Student: The target is a YqcC-like domain-containing protein from Marinobacterium: MTPAQQILPILMDIEREMRALELWSESMPDAEALMSQQPFCIDTLDFHEWVQWLLLPRLQHIVLEQLPLPESCSVAPMAEEAFKQISDDTGCLLQLLEELDRAVTDAS

The starting nanobody is: QLQLVESGGGLVQAGGSMRLSCAASGTLRISSMGWHRQAPGKQRELVAKISFLGTYYDDSVKGRFTISRDNTKNTVYLQMNSLKVEDTAVYYCAARGRSSGGYDYWGQGTQVTVSS

A model of the two together, with the target as the first chain:
């Protein structure tokens, strides 16, 4: 499988799961919020907004343009911490983020 | 739909302490809450934010202000210690829904006045 063939389906599944959990927004944050100098844009975004607006578009761009993947991806540990306080069952989303971390790391 | 009800605020001497409260009610699932302030003639600025990942503070209040959350009451607090005249402002509670993309919900604001 190419990186695109492996990674794109995972990105689509992540979006679908985030929409089902109401963790997906149709309103794009301000450009300044997306350019935060803080880790994960913690001052301007919540973690799931960082996933939606920064992580997923970046990975999609990389695989569609056949650019070099990051040498490692470790988003799932942060997601596990961020989602602990969500009352909904986030287990499927966490598994998808773990799959993403492995797929990106293995393909790099 | 979300309603934010603020309490606290008032007049305090420099070096004193004050606690602000903000209770959220409604059907919106909140992802984070925060306090902003606006001093006369200045832009509104973020003071403190609490989210699922933890807390964030503006540099001007680190070590003096503490944001906390009571999940059982859906209430956020701002403990303000070692207050300075420069902390005088209207303080606003704000909330971010899980799918809102920004701070869409604001309280009415409460005046904090620090006298020397």
């Amino acid at each position: 499988m190419t990186p695109a063939q492996q990674i794109l389906p995972i990105l689509m599944d992540i979006e679908r799961e985030m929409r089902a959990l109401e963790l997906w927004s149709e309103s794009m944050p301000d450009a300044e919020a997306l350019m935060s100098q803080q880790p994960f844009c913690i001052d301007t975004l919540d973690f799931h907004e960082w996933v939606q607006w920064l992580l997923l578009p970046r990975l999609q761009h990389i695989v569609l343009e056949q650019l070099p993947l990051p040498e490692s991806c470790s988003v799932a540990p942060m997601a596990e911490e961020a989602f602990k306080q969500i009352s909904d069952d986030t287990g499927c989303l966490l598994q998808l983020l773990e799959e993403l971390d492995r797929a990106v790391t293995d393909a790099s | 739909q979300l309603q934010l009800v603020e309490s606290g605020g008032g007049l305090v001497q420099a070096g004193g302490s004050m606690r602000l409260s903000c209770a959220a009610s409604g059907t919106l699932r909140i992802s984070s809450m925060g306090w902003h302030r606006q001093a006369p003639g200045k832009q509104r600025e973020l003071v403190a934010k609490i989210s699922f990942l933890g807390t964030y503070y503006d540099d001007s209040v680190k070590g003096r202000f503490t944001i906390s959350r009571d999940n059982t009451k859906n209430t956020v607090y701002l403990q303000m210690n070692s207050l300075k005249v420069e902390d005088t402002a209207v303080y606003y509670c704000a909330a971010r829904g899980r799918s809102s993309g920004g701070y869409d919900y604001w309280g009415q604001g409460t005046q904090v006045t620090v006298s020397s």

Tutor: Every structure and binding effect here is a computed prediction, not a measurement.

Student: Numbering each chain sequentially, what does Arg98→Tyr do in the binder's CDR3?

Tutor: Arg98 contacts the target's Leu21, Leu23 and His48 and forms a salt bridge with its Asp88. With tyrosine, predicted affinity rises sharply, and this variant becomes the parent. The ring lies against target Leu23, His48 and Ile86, a patch that probably suits a broad aromatic face. Binder Arg29 also gains hydrogen bonds to the target backbone at Leu21 and Glu22.

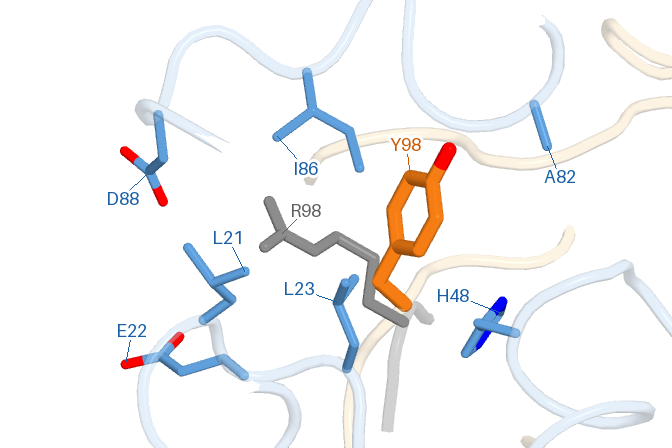
Arg98→Tyr, with the old side chain gray, the new one orange, and target residues including Leu23, His48 and Ile86 blue. Each close-up shows one of several predicted models, with close polar atoms joined by dashes; only those that persist from model to model count as bonds in the text.

Student: What about Tyr98→Ile?

Tutor: This removes the ring from target Leu23, His48 and Ile86. The variant is far less likely to bind, by the model. No reliable pose emerges, but hydrophobicity alone seems insufficient here.

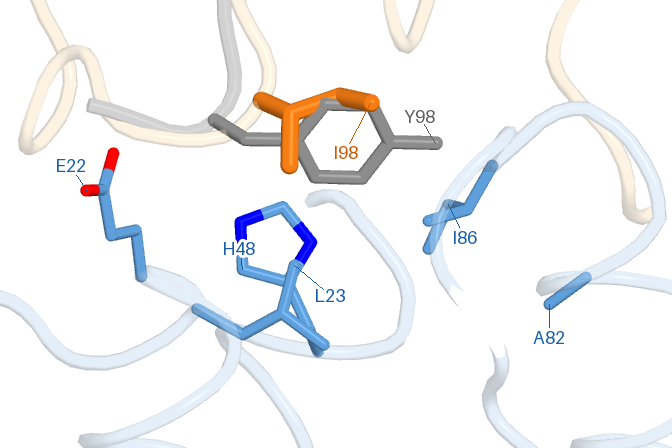
Tyr98→Ile beside target Leu23, His48 and Ile86.

Student: And Arg29→Pro + Ser31→Gly + Arg96→Phe?

Tutor: In CDR1, Arg29 pairs with target Asp88 and Ser31 hydrogen-bonds to target Asp46; in CDR3, Arg96 pairs with target Glu49. The combination is expected to hurt badly, and its placement is uncertain. Losing partners for those carboxylates may matter, though no single replacement can be blamed.

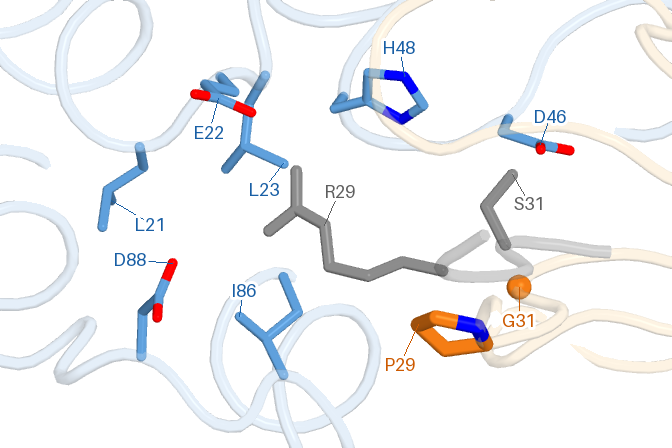
Arg29→Pro + Ser31→Gly laid onto the parent's pose, near target Asp46 and Asp88.

Student: How does Arg29→Ser + Leu53→Phe + Tyr98→Arg fare?

Tutor: Besides changing Arg29 and Tyr98, it alters CDR2's Leu53, which rests on target Phe47, Met78 and Ala82. Predicted affinity falls steeply, with no dependable pose. Undoing the tyrosine probably contributes.

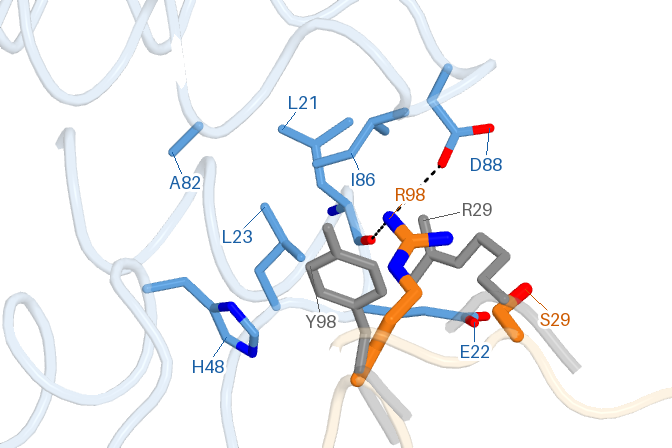
Tyr98→Arg + Arg29→Ser with target Leu23, His48 and Asp88.

Student: What happens with Phe52→Gly + Leu53→Ile + Ser99→Arg?

Tutor: Binder Phe52 leans on target Gln85, Leu53 occupies that hydrophobic patch, and Ser99 has no lasting partner. The set is predicted to boost binding and becomes the parent. Gly52 only grazes target Glu81 and Ala82, Ile53 keeps the patch and adds target Ile42, and Arg99 forms a salt bridge with target Glu22. Closer packing and charge pairing could both contribute.

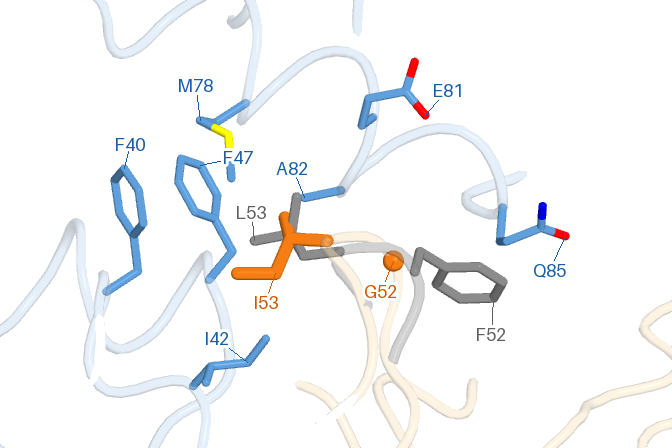
Leu53→Ile + Phe52→Gly among target Ile42, Phe47, Met78, Ala82 and Gln85.

Student: What of Arg29→Lys + Ser32→Tyr + Tyr98→Pro?

Tutor: Arg29 holds target Leu21, Glu22 and Asp88, Ser32 hydrogen-bonds to target Asp46, and Tyr98's backbone bonds to target His48. The model makes this variant much less likely to bind and cannot place it reliably. Proline may disrupt the backbone bond, and tyrosine may crowd Asp46.

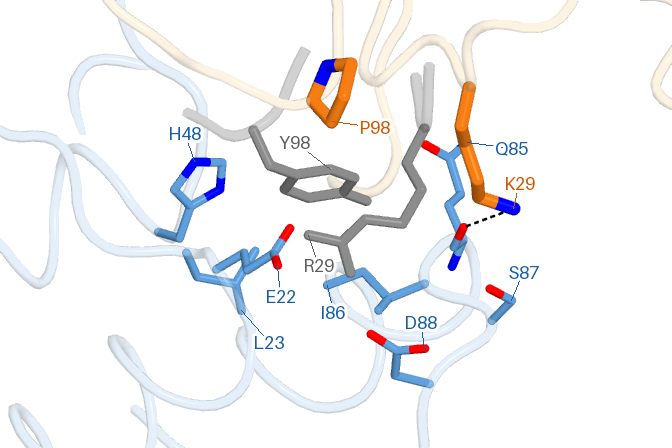
Arg29→Lys + Tyr98→Pro near target Glu22, His48 and Asp88.

Student: And Tyr98→Gln alone?

Tutor: The parent's ring covers target Leu23, His48 and Ile86. Glutamine is predicted to diminish binding greatly. The backbone bond to His48 survives, but the packing disappears, and binder Arg29 trades its bonds to the target backbone for one to Ser87. The ring's surface appears to matter.

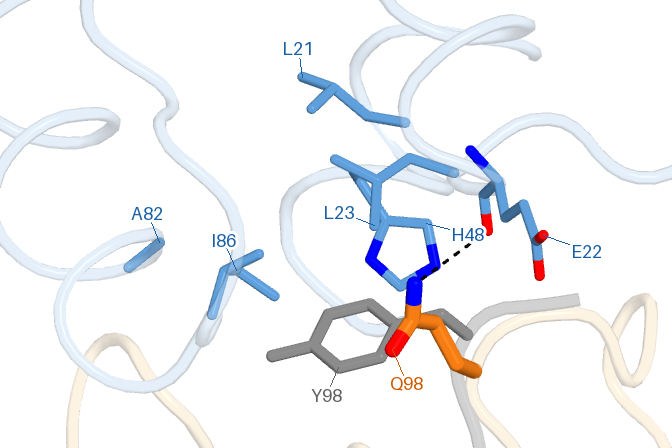
Tyr98→Gln alongside target Leu23, His48 and Ile86.

Student: What does Ser31→Leu do?

Tutor: Serine's hydroxyl bonds to target Asp46. With leucine, predicted affinity falls a long way. It merely brushes target Asp46, His48, Gln85 and Ile86, while binder Arg29 loses its salt bridge. A nonpolar group is probably a poor neighbor for Asp46, despite new polar contacts elsewhere.

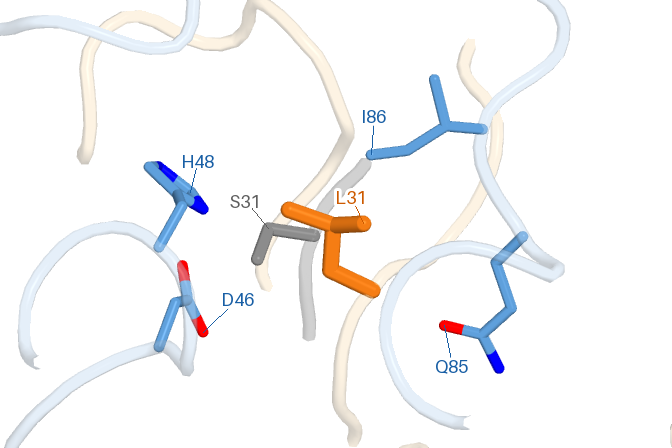
Ser31→Leu with target Asp46, His48, Gln85 and Ile86.

Student: How about Arg29→Tyr + Tyr98→Thr + Gly101→Asn?

Tutor: Arg29's salt bridge and Tyr98's packing are involved again, along with Gly101's backbone bond to target Ser25. The trio is expected to hurt considerably. Tyr29 rests on target Ile86, Thr98 reaches only target His48, and Asn101 finds no stable partner. Reduced packing at binder position 98 is one plausible cause.

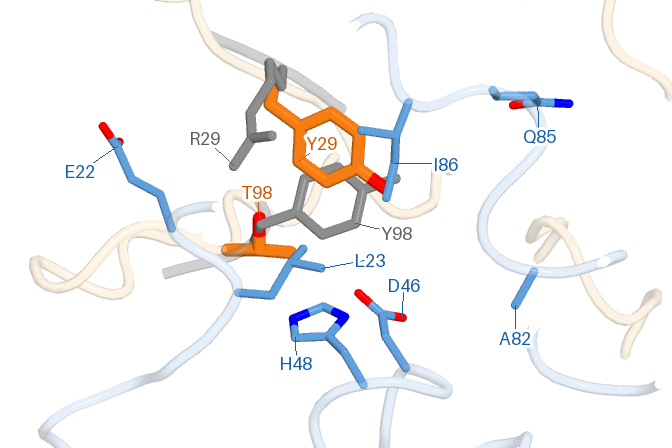
Tyr98→Thr + Arg29→Tyr beside target Leu23, His48 and Ile86.

Student: What if Tyr98→Arg comes by itself?

Tutor: Tyrosine's contacts are still target Leu23, His48 and Ile86. Restoring arginine is predicted to diminish binding. It regains target Leu21 and Asp88 but misses Ile86, while binder Arg29 loses its hydrogen bonds and Arg99 its salt bridge. The arginines may compete for the same acidic region.

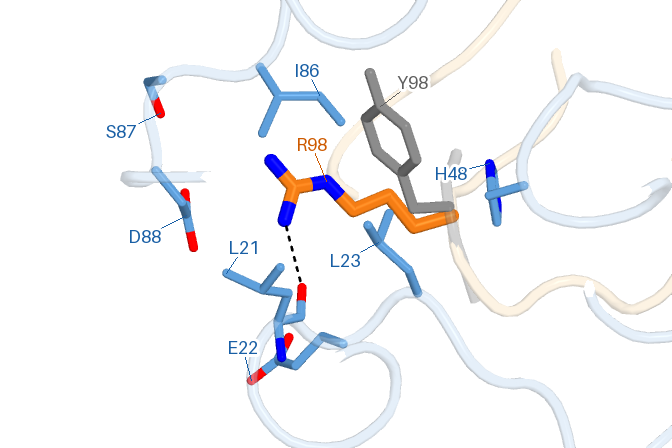
Tyr98→Arg near target Leu21, Glu22, Leu23 and Asp88.

Student: And Arg96→Asn?

Tutor: Arg96 bonds to the backbone of target Thr44 and pairs with target Glu49. Predicted affinity falls sharply. The nanobody shifts, Asn96 meets target Arg16, and binder Arg99 leaves target Glu22. The long, positive side chain seems to anchor the orientation.

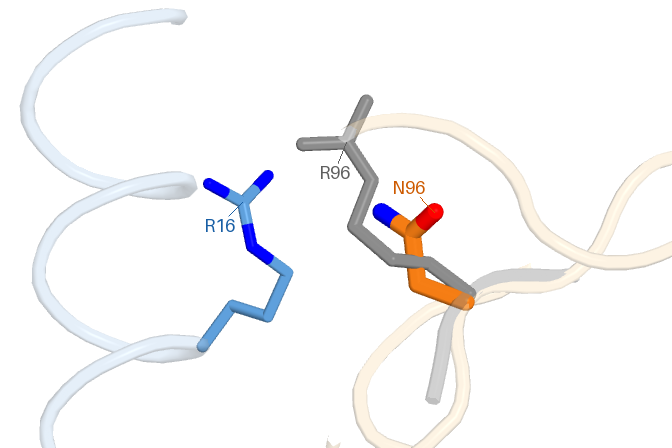
Arg96→Asn by target Arg16, with the parent laid onto the new pose.

Student: What comes of Ser32→Asn + Gly52→Phe + Ser100→Thr?

Tutor: Ser32 bonds to target Asp46, Gly52 skims target Glu81 and Ala82, and Ser100 hardly reaches target Ser25. This variant is far less likely to bind, by the model. Each replacement adds bulk, but without a trustworthy pose, crowding is only a guess.

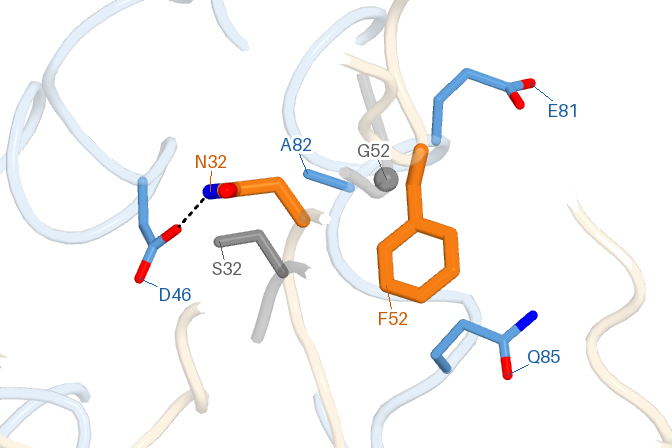
Gly52→Phe + Ser32→Asn with target Asp46, Glu81, Ala82 and Gln85.

Student: And Gly52→Lys?

Tutor: Glycine makes only glancing contact with the target helix at Glu81 and Ala82. Lysine is expected to hurt. It settles against target Ala82 and Gln85, but binder Arg29 loses target Glu22 and Asp88, and binder Tyr56 loses target Ile42. A long side chain here may nudge other contacts apart.

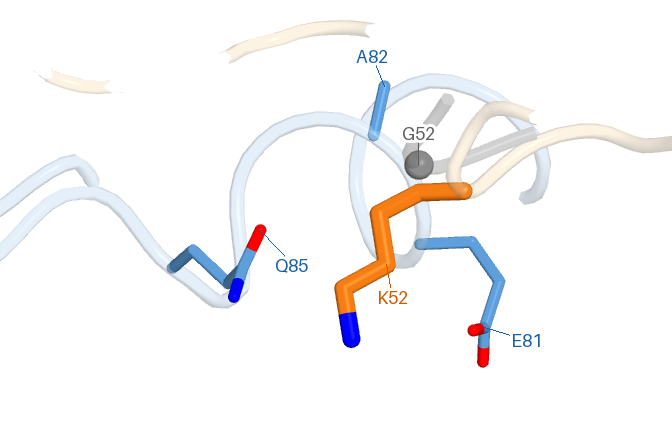
Gly52→Lys against target Glu81, Ala82 and Gln85.

Student: What does Ser32→Glu do?

Tutor: It replaces a hydroxyl bonded to target Asp46, and is predicted to diminish binding severely. No convincing pose results, though a longer, negative side chain would probably repel that aspartate.

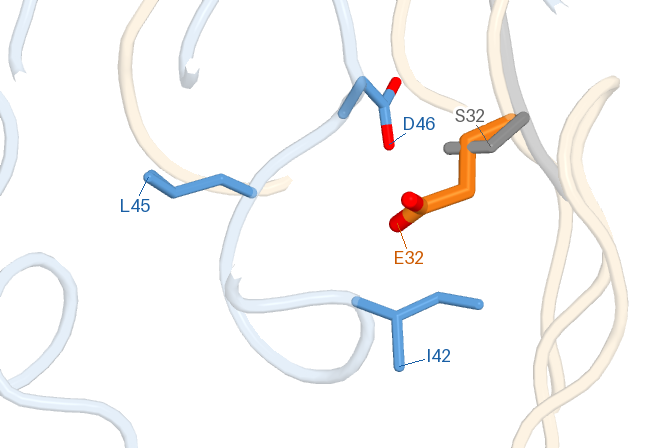
Ser32→Glu laid onto the parent's pose, beside target Ile42, Leu45 and Asp46.

Student: How does Arg29→Tyr + Ser32→His + Arg96→Leu turn out?

Tutor: The old residues engage target Asp88, Asp46 and Glu49, respectively. Predicted affinity falls heavily, leaving the arrangement unresolved. Losing Arg96 is a likely contributor, given the asparagine variant there.

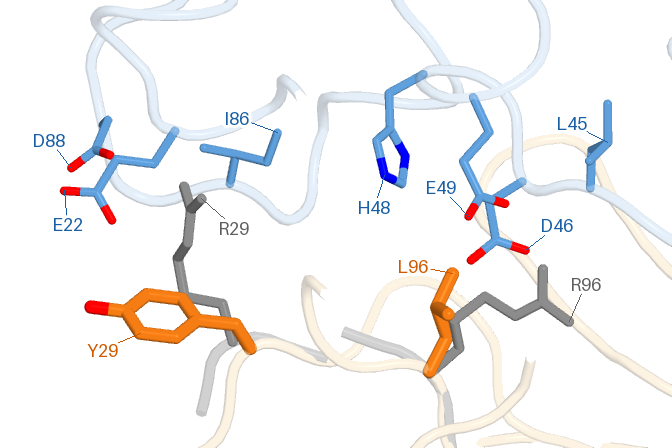
Arg29→Tyr + Arg96→Leu laid onto the parent's pose, near target Asp46, Glu49 and Asp88.

Student: What about Arg29→Leu?

Tutor: Arg29 bonds to the target backbone at Leu21 and Glu22 and pairs with its Asp88. Leucine is expected to help, and this variant becomes the parent. Leu29 only brushes target Gln85, Ile86 and Ser87, so its own contacts don't explain the gain. Its neighbors may settle better: binder Lys49 and Arg96 gain packing against target Asp43 and Glu49, and binder Tyr98 bonds to target Ala82's backbone.

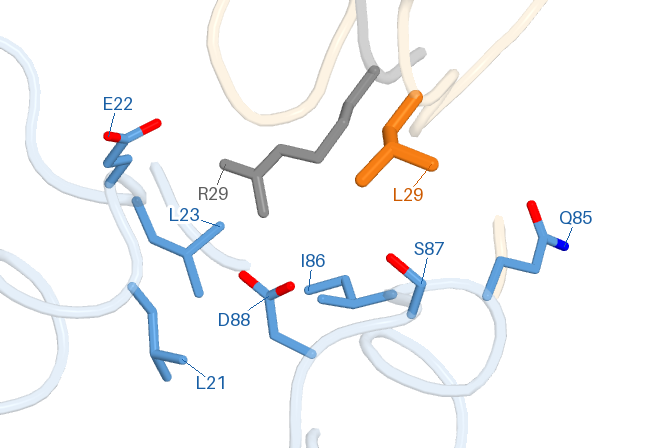
Arg29→Leu with target Glu22, Gln85, Ile86, Ser87 and Asp88.

Student: And Gly52→Phe + Ile53→Phe + Arg99→Ser?

Tutor: Gly52 skims the target helix, Ile53 sits among target Ile42, Phe47, Met78 and Ala82, and Arg99 now pairs with both target Glu22 and Asp88. The set is predicted to diminish binding strongly. Phe52 meets target Gln85, Phe53 retains only target Phe47, and Ser99 touches target Glu22 without a salt bridge. Poorer fit and lost charge pairing may share the blame.

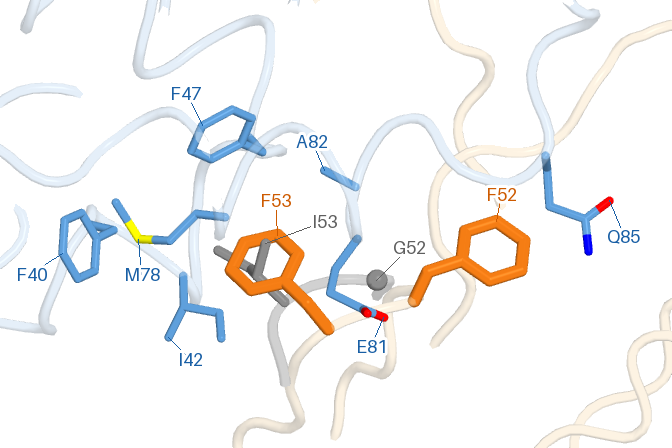
Ile53→Phe + Gly52→Phe among target Ile42, Phe47, Met78 and Gln85.

Student: Which design comes out best overall?

Tutor: The one carrying Arg29→Leu + Phe52→Gly + Leu53→Ile + Arg98→Tyr + Ser99→Arg. By the model, it is far more likely to bind than the starting nanobody, and its interface is confidently predicted.

Its sequence is: QLQLVESGGGLVQAGGSMRLSCAASGTLLISSMGWHRQAPGKQRELVAKISGIGTYYDDSVKGRFTISRDNTKNTVYLQMNSLKVEDTAVYYCAARGYRSGGYDYWGQGTQVTVSS

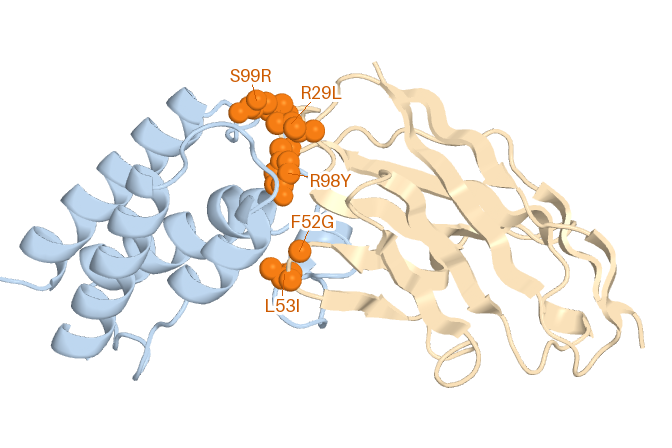
The whole final complex, with the target pale blue, the binder pale orange and side chains that differ from the start as orange spheres.

Student: So what does this target want from a binder?

Tutor: The predictions favor well-fitted packing alongside partners for the target's acidic residues. At binder position 98, they favor tyrosine's ring against target Leu23, His48 and Ile86. At 53, a branched aliphatic side chain suits target Ile42, Phe47, Met78 and Ala82, with glycine at 52 and binder Tyr56 packing nearby, although isoleucine's own contribution is never isolated.

They also favor positive side chains at particular sites: binder Lys49 with target Asp46, Arg96 with target Glu49, and Arg99 with target Glu22 and Asp88. The small hydroxyl side chains of binder Ser31 and Ser32 give Asp46 further hydrogen bonds. Not every salt bridge is worth keeping, since leucine is preferred to arginine at binder position 29.

In the binder, the predictions argue against bulk at 31, negative charge at 32, large side chains at 52, and giving up either Arg96 or Tyr98.